The target was a glutaredoxin from Paenibacillus. Its site combined several helices with two loop segments, offering exposed backbone, hydrophobic side chains and a few charges.

Target sequence: MTDERVNEVSKRIEIFTDSGRFGDQFTERVKGAACPRCVITVYDAHQPEALETMRAKAEAYGVTILPSVAVDGHLVDMDSLQQGTIRKGLNPC

The starting binder, an antibody Fv: VH: EVQLVQSGAEVKKPGSSVKVSCKASGYTFTSHNMHWVRQAPGQGLEWIGEIFPAINMIKYNQKFKDRATLTVDKSTSTAYMELSSLRSEDTAVYYCARGALGYLPPIMDVWGQGTLVTVSS VL: DIQMTQSPSSVSASVGDRVTITCKASQSIRDYLAWYQQKPGKSPKLLIYKANNLQSGVPSRFSDSGSGTDFTLTISSLQPEDFATYFCQQLYTSPLTFGGGTKVEIK

A model of the two together, with the target as the first chain:
């Protein structure tokens, strides 16, 4: 039996949302699915001080809908993010 | 060309339900939210809610939460609004409207032609 | 809910007149506002959004201004095709509420 531990790799998770329209529910579900080592950034369209950065990231990643999640710079497929598949789309760290 | 085509006018009795359809064409259906808005005769516009087709995420105006149901059929690019327990004050033209790309303000840039729902005894 | 109070409810004006429509929010919506035009028997049509004068296909006689709670739509020289009802809508927080409308009538 090998004792090779799976190397845990931290992931950069970027959440694109609008708390004025969606509240915090999506963001909290993503945070709950992420492992403790993941770095989570929330871009909230309701917070205008972040809008320029959010727009730049949205254009770079091809964000066309809210809410959205990117993992290591790659959008998670929104069709797979239905309630029951959010953890699958994020892959544990 | 982006188009939203709604189902035809309906006459309903109080206490019944109505389901209005909105067929989208000319764009990727899951890339935009769909809003529902109504307008009673001689009155202003009232936002009912929006649905996020990619993941069936829905935000209702609290006024309608207990009676309105928003759904989509992605295979036909069609949105639906169902309103139950109808009353005479629900008589209105019901519109679907396409929202902007999700990171933009939720402006309603394309509107359906409207569906008159008349509730009378 | 954010209440949007629109005034006047109607205005009669002549071709060439300057028409001003105001919209007041019950709390700050920053610049998250849109204006729509609706002609009789037709669906609303988007005119301007984010009261920072974003113009996409809208005639130059239309402009908007304001932020926070007080917003204005201006038609600098009224044309016959501008006979319509105009609505503001806040885009800041759900429910995305509309103003009561302003009917512009040509004398």
């Amino acid at each position: 039996m090998t004792d090779e531990r799976v190397n845990e790799v931290s992931k950069r998770i970027e959440i694109f949302t609008d708390s004025g329209r969606f509240g915090d529910q999506f963001t909290e579900r993503v945070k709950g699915a992420a492992c403790p080592r993941c770095v989570i950034t929330v871009y909230d369209a309701h917070q205008p001080e972040a809008l320029e950065t959010m727009r730049a990231k949205a254009e770079a990643y091809g964000v066309t809908i809210l809410p959205s999640v990117a993992v290591d710079g790659h959008l998670v497929d929104m069709d797979s993010l239905q309630q029951g598949t959010i953890r699958k789309g994020l892959n544990p760290c | 060309e982006v188009q939203l085509v709604q189902s035809g006018a309906e006459v309903k009795k109080p206490g019944s339900s109505v389901k209005v359809s909105c067929k989208a064409s000319g764009y990727t259906f899951t890339s935009h939210n769909m809003h529902w808005v109504r307008q009673a005769p001689g009155q202003g516009l009232e936002w009912i809610g929006e649905i996020f087709p990619a993941i069936n995420m829905i935000k209702y105006n609290q006024k309608f939460k207990d009676r309105a149901t928003l759904t989509v059929d992605k295979s036909t690019s069609t949105a639906y609004m169902e309103l139950s327990s109808l009353r005479s004050e629900d008589t209105a033209v019901y519109y679907c409207a396409r929202g902007a790309l999700g990171y933009l303000p939720p402006i309603m840039d394309v509107w359906g032609q409207g569906t008159l729902v008349t509730v009378s005894s | 809910d954010i209440q949007m109070t629109q005034s006047p409810s109607s205005v009669s004006a002549s071709v060439g007149d300057r028409v001003t429509i105001t919209c007041k929010a019950s709390q700050s919506i920053r610049d998250y506002l849109a204006w729509y035009q609706q002609k009789p028997g037709k669906s609303p049509k988007l005119l301007i959004y984010k009261a920072n004068n974003l113009q996409s296909g809208v005639p130059s006689r239309f402009s908007d201004s304001g932020s926070g709670t007080d917003f204005t739509l201006t038609i600098s020289s009224l044309q016959p095709e501008d006979f319509a009802t105009y609505f503001c809508q806040q885009l800041y927080t759900s429910p995305l509420t509309f103003g009561g409308g302003t009917k512009v009538e040509i004398k």

Residues are numbered sequentially along each chain, not by an antibody scheme, and binder residues are marked VH or VL. Structures and outcomes alike were computed rather than measured, with each change in binding reflecting how a structure prediction model rated the interface. Each mutant was made from the best design so far, the incumbent, and compared with it.

## Mutant 1: VH 52 and 103

VH Phe52 to Tyr was paired with VH Tyr103 to Thr. The phenylalanine, in CDR-H2, lay against target Ile65, Leu66 and Pro67, and the tyrosine, in CDR-H3, against target Ala58 and Val63. Predicted binding was about the same, and neither substitution was kept. VH Tyr52 touched the same residues as before, while VH Thr103 had no lasting contact. Both changes could have been neutral, or they could have cancelled.

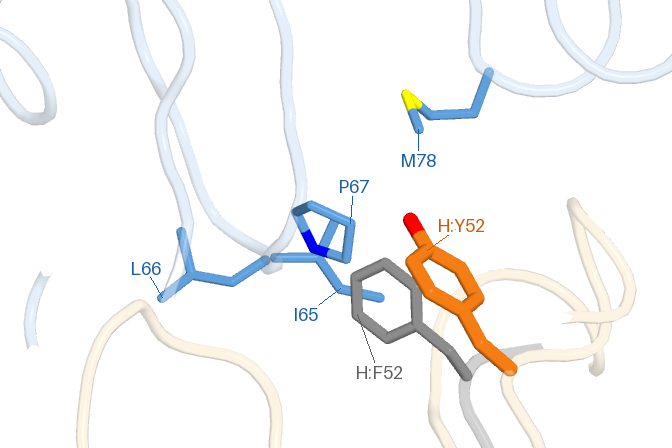
VH Phe52 to Tyr, with the old side chain gray, the new one orange, and target Ile65, Leu66, Pro67 and Met78 blue. Each close-up shows one of several predicted models, with close polar atoms joined by dashes; some don't hold up in repeat predictions, and the text doesn't count them.

## Mutant 2: VH 50 and 55

CDR-H2 received VH Glu50 to Asp and VH Ile55 to Leu. The glutamate had formed a salt bridge with target Arg21, and the isoleucine had touched target Met78, Leu81 and Gln82. Predicted binding was much weaker, and the complex could not be modelled reliably. Aspartate, one carbon shorter, may have failed to reach the arginine, although leucine's different branching could also have mattered.

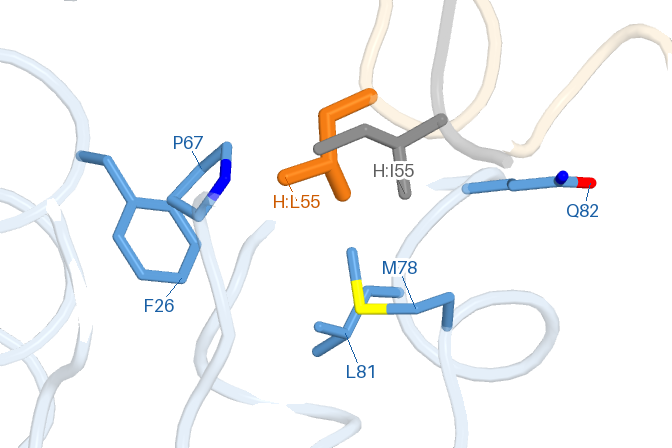
VH Ile55 to Leu near target Phe26, Met78, Leu81 and Gln82.

## Mutant 3: VH 31 and 103

VH Ser31 to Thr altered a CDR-H1 residue that grazed target Thr64 and Ile65, while VH Tyr103 to Leu replaced the ring beside target Ala58 and Val63. The pair left predicted binding essentially unchanged and was not retained. The leucine met target Arg55, Ala58 and Leu66, but VH Phe52 lost target Leu66 and VH Leu101 lost target Thr64. Packing seemed to have been redistributed with little net benefit.

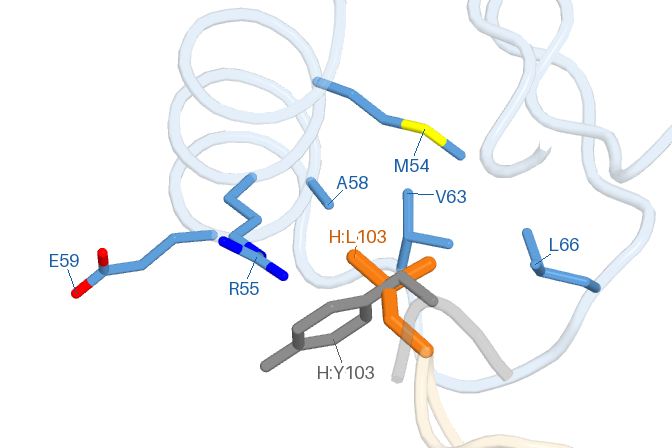
VH Tyr103 to Leu among target Arg55, Ala58, Val63 and Leu66.

## Mutant 4: VL 30

In CDR-L1, VL Arg30 to Lys changed a side chain resting on target Pro48. Predicted binding hardly moved, so the incumbent stayed. Lysine rested on the same proline, probably because both residues offer a long aliphatic stem ending in a positive charge.

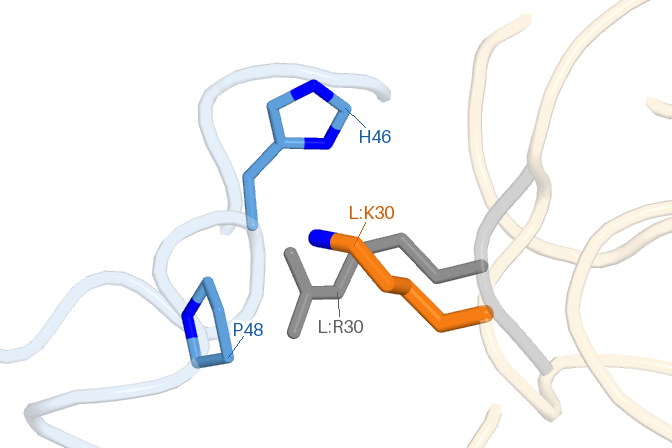
VL Arg30 to Lys beside target His46 and Pro48.

## Mutant 5: VL 92 and 94

VL Tyr92 to Phe and VL Ser94 to Trp both fell in CDR-L3. The tyrosine had leaned on target His46 and hydrogen-bonded to it through its own backbone, while the serine shared a backbone-to-backbone hydrogen bond with target Gly20. The result was far weaker predicted binding, with no dependable placement of the binder. Closely paired backbones may have left no room for tryptophan, but the loss of the tyrosine hydroxyl was not tested separately.

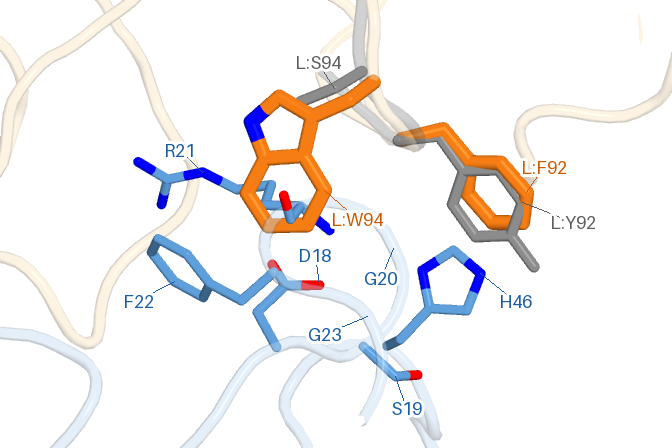
VL Ser94 to Trp and VL Tyr92 to Phe, overlaid on the incumbent's pose near target Gly20, Arg21 and His46.

## Mutant 6: VH 55 and VL 32

VH Ile55 to Tyr enlarged the residue against target Met78, Leu81 and Gln82. VL Tyr32 to Phe, in CDR-L1, removed a hydroxyl bonded to the backbone of target Ala45. Predicted binding stayed about level, and neither was adopted. VH Tyr55 kept those neighbours and added packing and a hydrogen bond to the backbone of target Pro67, whereas VL Phe32 only brushed target Ala45. The salt bridge from framework VH Lys74 to target Asp79 also disappeared, so gains and losses may have balanced.

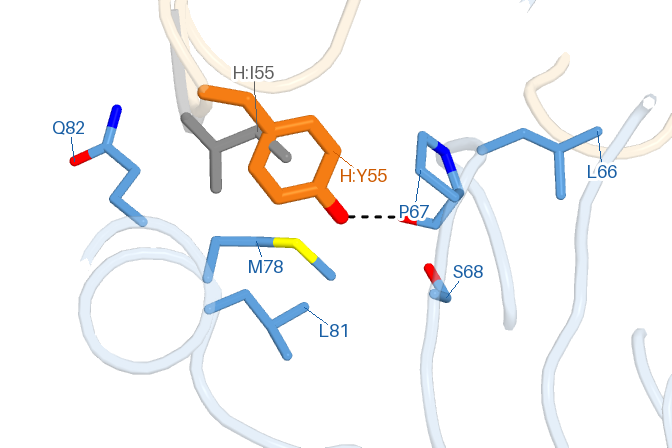
VH Ile55 to Tyr with target Pro67, Met78, Leu81 and Gln82.

## Mutant 7: VH 58 and 102

VH Ile58 to Ala came with VH Gly102 to Tyr. The isoleucine, in CDR-H2, had no consistent target contact, while the glycine, in CDR-H3, was bonded backbone to backbone with target Thr64. Predicted binding was weaker, and the binding geometry was uncertain. Glycine permits backbone angles that other residues resist, so tyrosine may have distorted the loop. The alanine could also have removed support within VH.

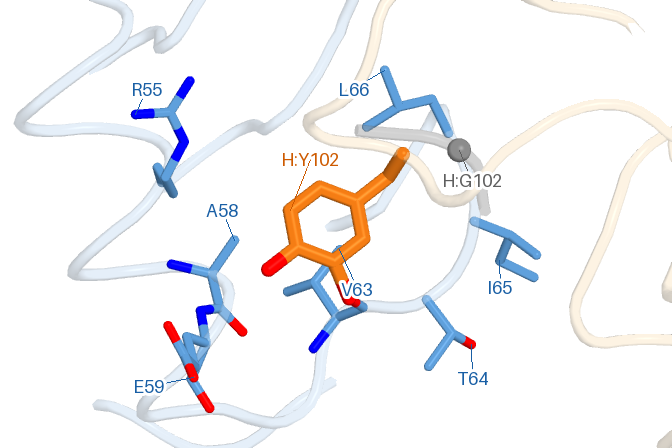
VH Gly102 to Tyr near target Val63, Thr64 and Ile65.

## Mutant 8: VH 102 and 103

Here VH Gly102 to Tyr was combined with VH Tyr103 to Leu, changing the backbone partner of target Thr64 and the ring against target Ala58 and Val63. This mutant was predicted to bind more weakly, and it gave no trustworthy pose. Since the leucine had been tolerated in mutant 3, and both mutants lacking the glycine fared poorly, its replacement was the likelier cause.

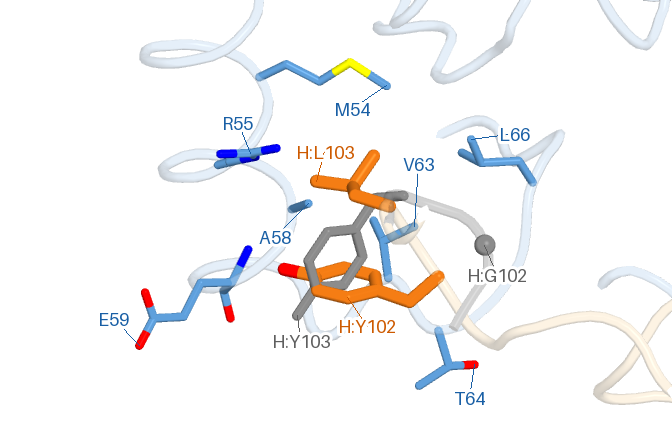
VH Gly102 to Tyr and VH Tyr103 to Leu beside target Ala58, Val63, Thr64 and Leu66.

## Mutant 9: VH 52

VH Phe52 to Tyr, made alone, added a hydroxyl to the ring lying on target Ile65, Leu66 and Pro67. Predicted binding was stronger, and this mutant became the incumbent. The tyrosine preserved that packing, reached target Met78 and hydrogen-bonded to the backbone of target Pro67. Elsewhere, VH Thr30 gained a hydrogen bond to target Asp79.

The hydroxyl probably supplied a polar anchor without sacrificing the ring's fit. In hindsight, VH Thr103 appeared to have offset this benefit in mutant 1.

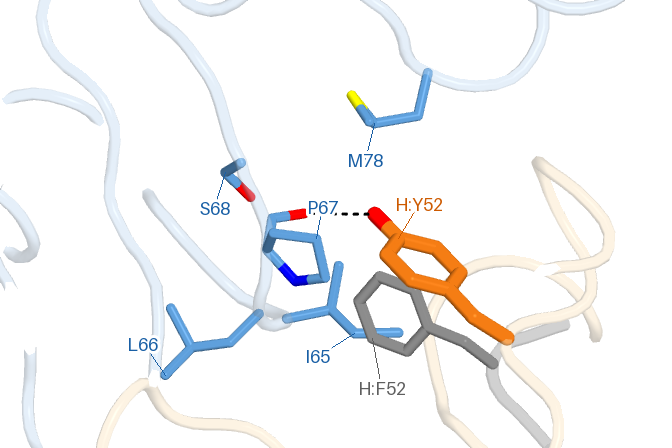
VH Phe52 to Tyr against target Ile65, Leu66, Pro67 and Met78.

## Mutant 10: VH 103

VH Tyr103 to Leu replaced a ring that now touched target Arg55, Ala58 and Leu66. Stronger predicted binding followed, and the leucine was carried forward. It settled against target Ala58, Val63 and Leu66, an aliphatic patch that plausibly suited a branched hydrocarbon. The same substitution had brought no net gain in mutant 3, so either VH Thr31 had masked it or its value depended on VH Tyr52.

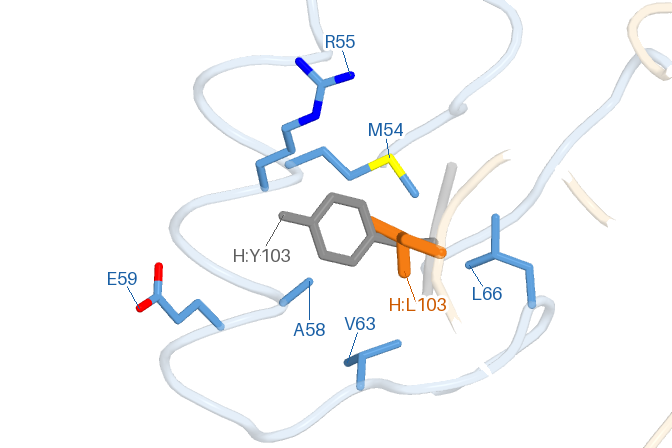
VH Tyr103 to Leu with target Arg55, Ala58, Val63 and Leu66.

## Mutant 11: VH 103 and VL 30

VH Leu103 to Thr was joined by VL Arg30 to Tyr. The leucine had covered target Ala58, Val63 and Leu66. The arginine had touched target Pro48 and bonded to the backbone of target Ala45 and His46. Predicted binding grew stronger, and both substitutions entered the incumbent.

VH Thr103 made no persistent contact, and VL Tyr30 kept only the proline packing. However, the backbone of VH Ser31 gained a hydrogen bond to target Thr64, VH Asn33 met target Ile65, and VH Leu101 met target Val63. Aromatic rings often pack well on proline, and the VH loops may have reseated, but the contacts did not reveal which substitution helped.

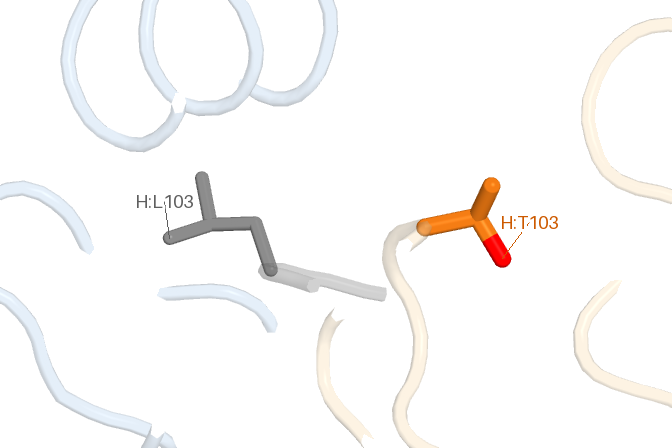
VH Leu103 to Thr, with the old binder overlaid on the new pose and no target residue near enough to draw.

## Mutant 12: VH 101

VH Leu101 to Val shortened a CDR-H3 side chain that spanned target Val63, Thr64, Ile65 and Leu66. Predicted binding became weaker, so leucine remained. Valine touched only target Thr64. Hydrophobic character alone was apparently insufficient, since covering this loop also required reach.

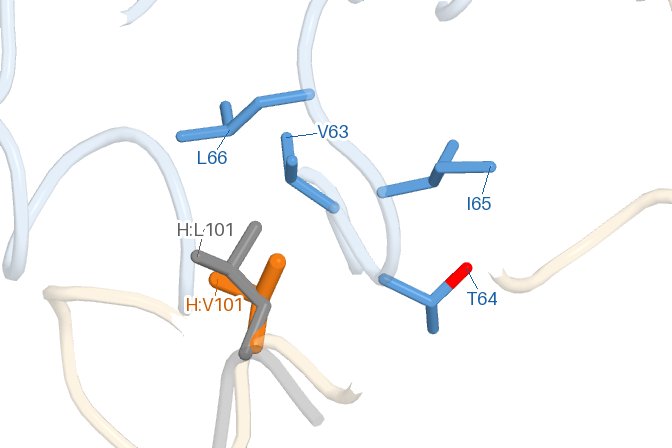
VH Leu101 to Val along target Val63, Thr64, Ile65 and Leu66.

## Mutant 13: VL 32

VL Tyr32 to Arg exchanged a residue that bonded to the backbone of target Ala45 and lay against target Ala45, Pro48 and Leu51. The prediction was for weaker binding, and tyrosine stayed. Arginine preserved the hydrogen bond but lost the packing, suggesting that the ring's broad surface mattered in addition to its polar tip.

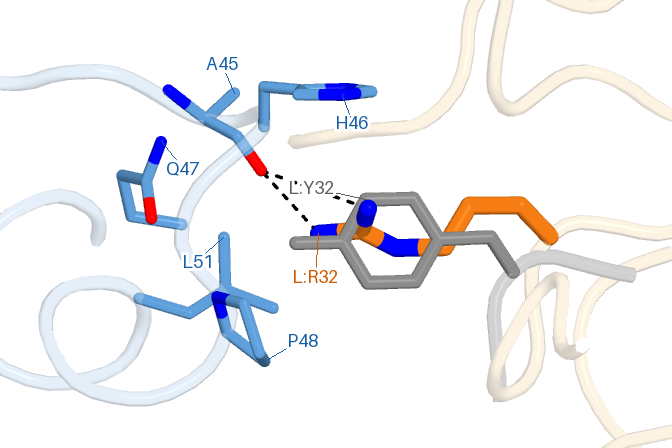
VL Tyr32 to Arg near target Ala45, Pro48 and Leu51.

## Mutant 14: VH 103 and 105

VH Thr103 to Tyr and VH Pro105 to Leu changed CDR-H3 residues that had no regular contact with the target. Together they gave stronger predicted binding and formed the next incumbent. The tyrosine lay against target Arg55, while the leucine just skimmed target Leu51. Added helix contact may have helped, as may releasing proline's constraint on the loop, but the two substitutions were not separated.

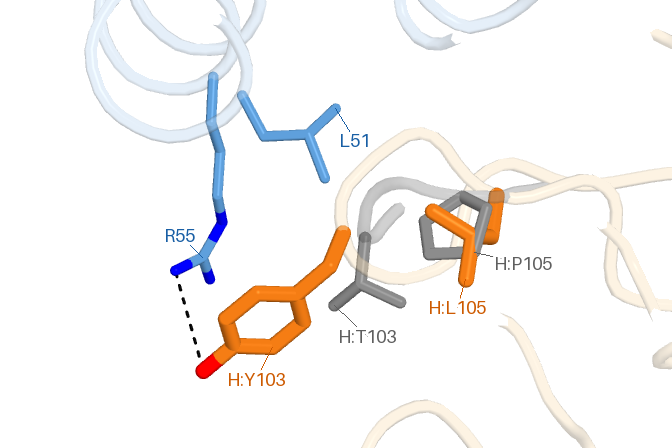
VH Thr103 to Tyr and VH Pro105 to Leu beside target Leu51 and Arg55.

## Mutant 15: VH 33

In CDR-H1, VH Asn33 to Ile replaced a polar residue touching target Ile65. There was no appreciable change in predicted binding, and asparagine was retained. Isoleucine met the same partner, while VH Thr30 and VH Ala54 picked up contacts with target Asp79. Extra hydrophobicity seemed to offer little here.

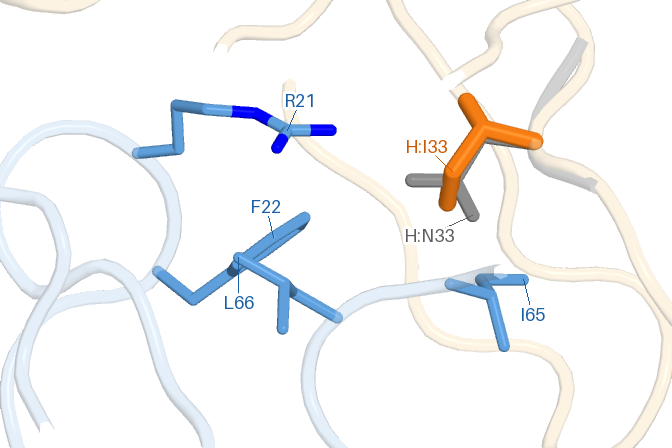
VH Asn33 to Ile among target Arg21, Phe22, Ile65 and Leu66.

## Mutant 16: VH 56 and 106

VH Asn56 to Arg, in CDR-H2, accompanied VH Pro106 to Leu, in CDR-H3. The asparagine had lightly contacted target Gln82, and the proline had rested on target Arg21. Predicted binding came out weaker, and the pair was dropped. The new arginine remained peripheral. The leucine touched target Arg21 and Phe22, but VH Glu50 lost its packing on that phenylalanine and VH Ser31 lost its bond to target Thr64. Leucine may have crowded its neighbours, though the added charge could also have contributed.

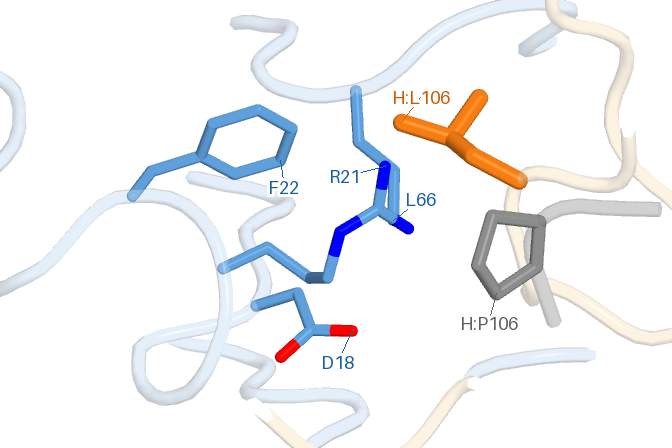
VH Pro106 to Leu near target Asp18, Arg21, Phe22 and Leu66.

## Mutant 17: VH 32 and 54

VH His32 to Met, in CDR-H1, was paired with VH Ala54 to Thr, in CDR-H2. The histidine had grazed target Thr64 and Ile65, and the alanine had sat against target Met78. Predicted binding was much as before, leaving the incumbent in place. Methionine stayed at the margin, threonine extended to target Asp79, and VH Asn33 bonded to the backbone of target Leu66. The contacts did not explain why these additions brought no gain.

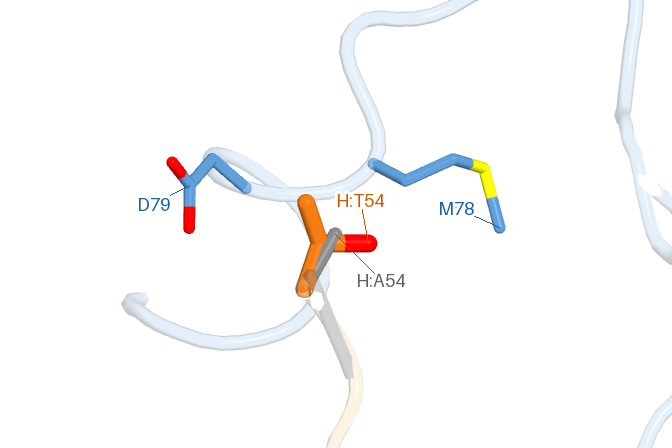
VH Ala54 to Thr beside target Met78 and Asp79.

## The resulting design

The best design overall was mutant 14: VH: EVQLVQSGAEVKKPGSSVKVSCKASGYTFTSHNMHWVRQAPGQGLEWIGEIYPAINMIKYNQKFKDRATLTVDKSTSTAYMELSSLRSEDTAVYYCARGALGYLLPIMDVWGQGTLVTVSS VL: DIQMTQSPSSVSASVGDRVTITCKASQSIYDYLAWYQQKPGKSPKLLIYKANNLQSGVPSRFSDSGSGTDFTLTISSLQPEDFATYFCQQLYTSPLTFGGGTKVEIK

It differed from the start by VH Phe52 to Tyr, VH Pro105 to Leu and VL Arg30 to Tyr, with VH 103 having returned to tyrosine. Its predicted binding was far stronger than the starting design's, and its interface was modelled with confidence.

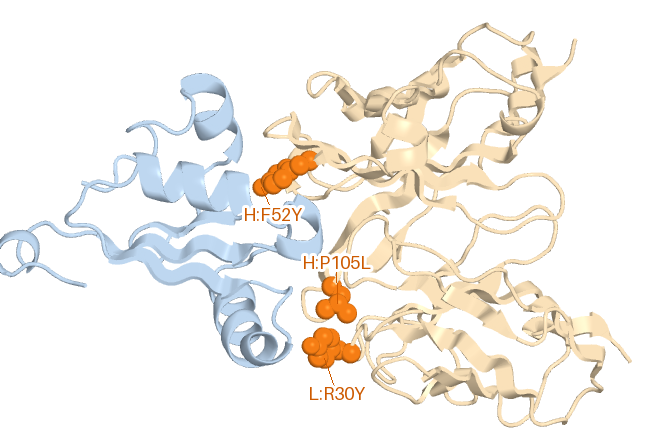
The whole final complex, with the target pale blue, the binder pale orange, and side chains that differ from the start as orange spheres.

## What the predictions favored

Along the target loop from Val63 to Pro67, the predictions favored packing combined with hydrogen bonds to backbone. Tyrosine at VH 52 supplied both, leucine at VH 101 gave reach, and glycine at VH 102 seemed best left alone. Around target Ala45 to Leu51, the favored design placed tyrosines at VL 30, 32 and 92, with the clearest evidence at VL 32.

That design also held target Arg21 with the acidic VH Glu50 and the compact VH Pro106, and paired VH Lys74 with target Asp79. Hydrophobic VH Ala54, Ile55 and Met57 together covered target Phe22, Phe26 and Met78, while VH Leu104 lay on target Leu51, Met54 and Arg55. VH 103 depended on context, with leucine, threonine and tyrosine each appearing in an incumbent.

The predictions argued directly against valine at VH 101 and arginine at VL 32. On the less certain evidence of paired substitutions, they also discouraged shortening VH Glu50, replacing VH Pro106 with leucine, and putting bulky rings at VH 102 or VL 94, where binder and target backbones had met.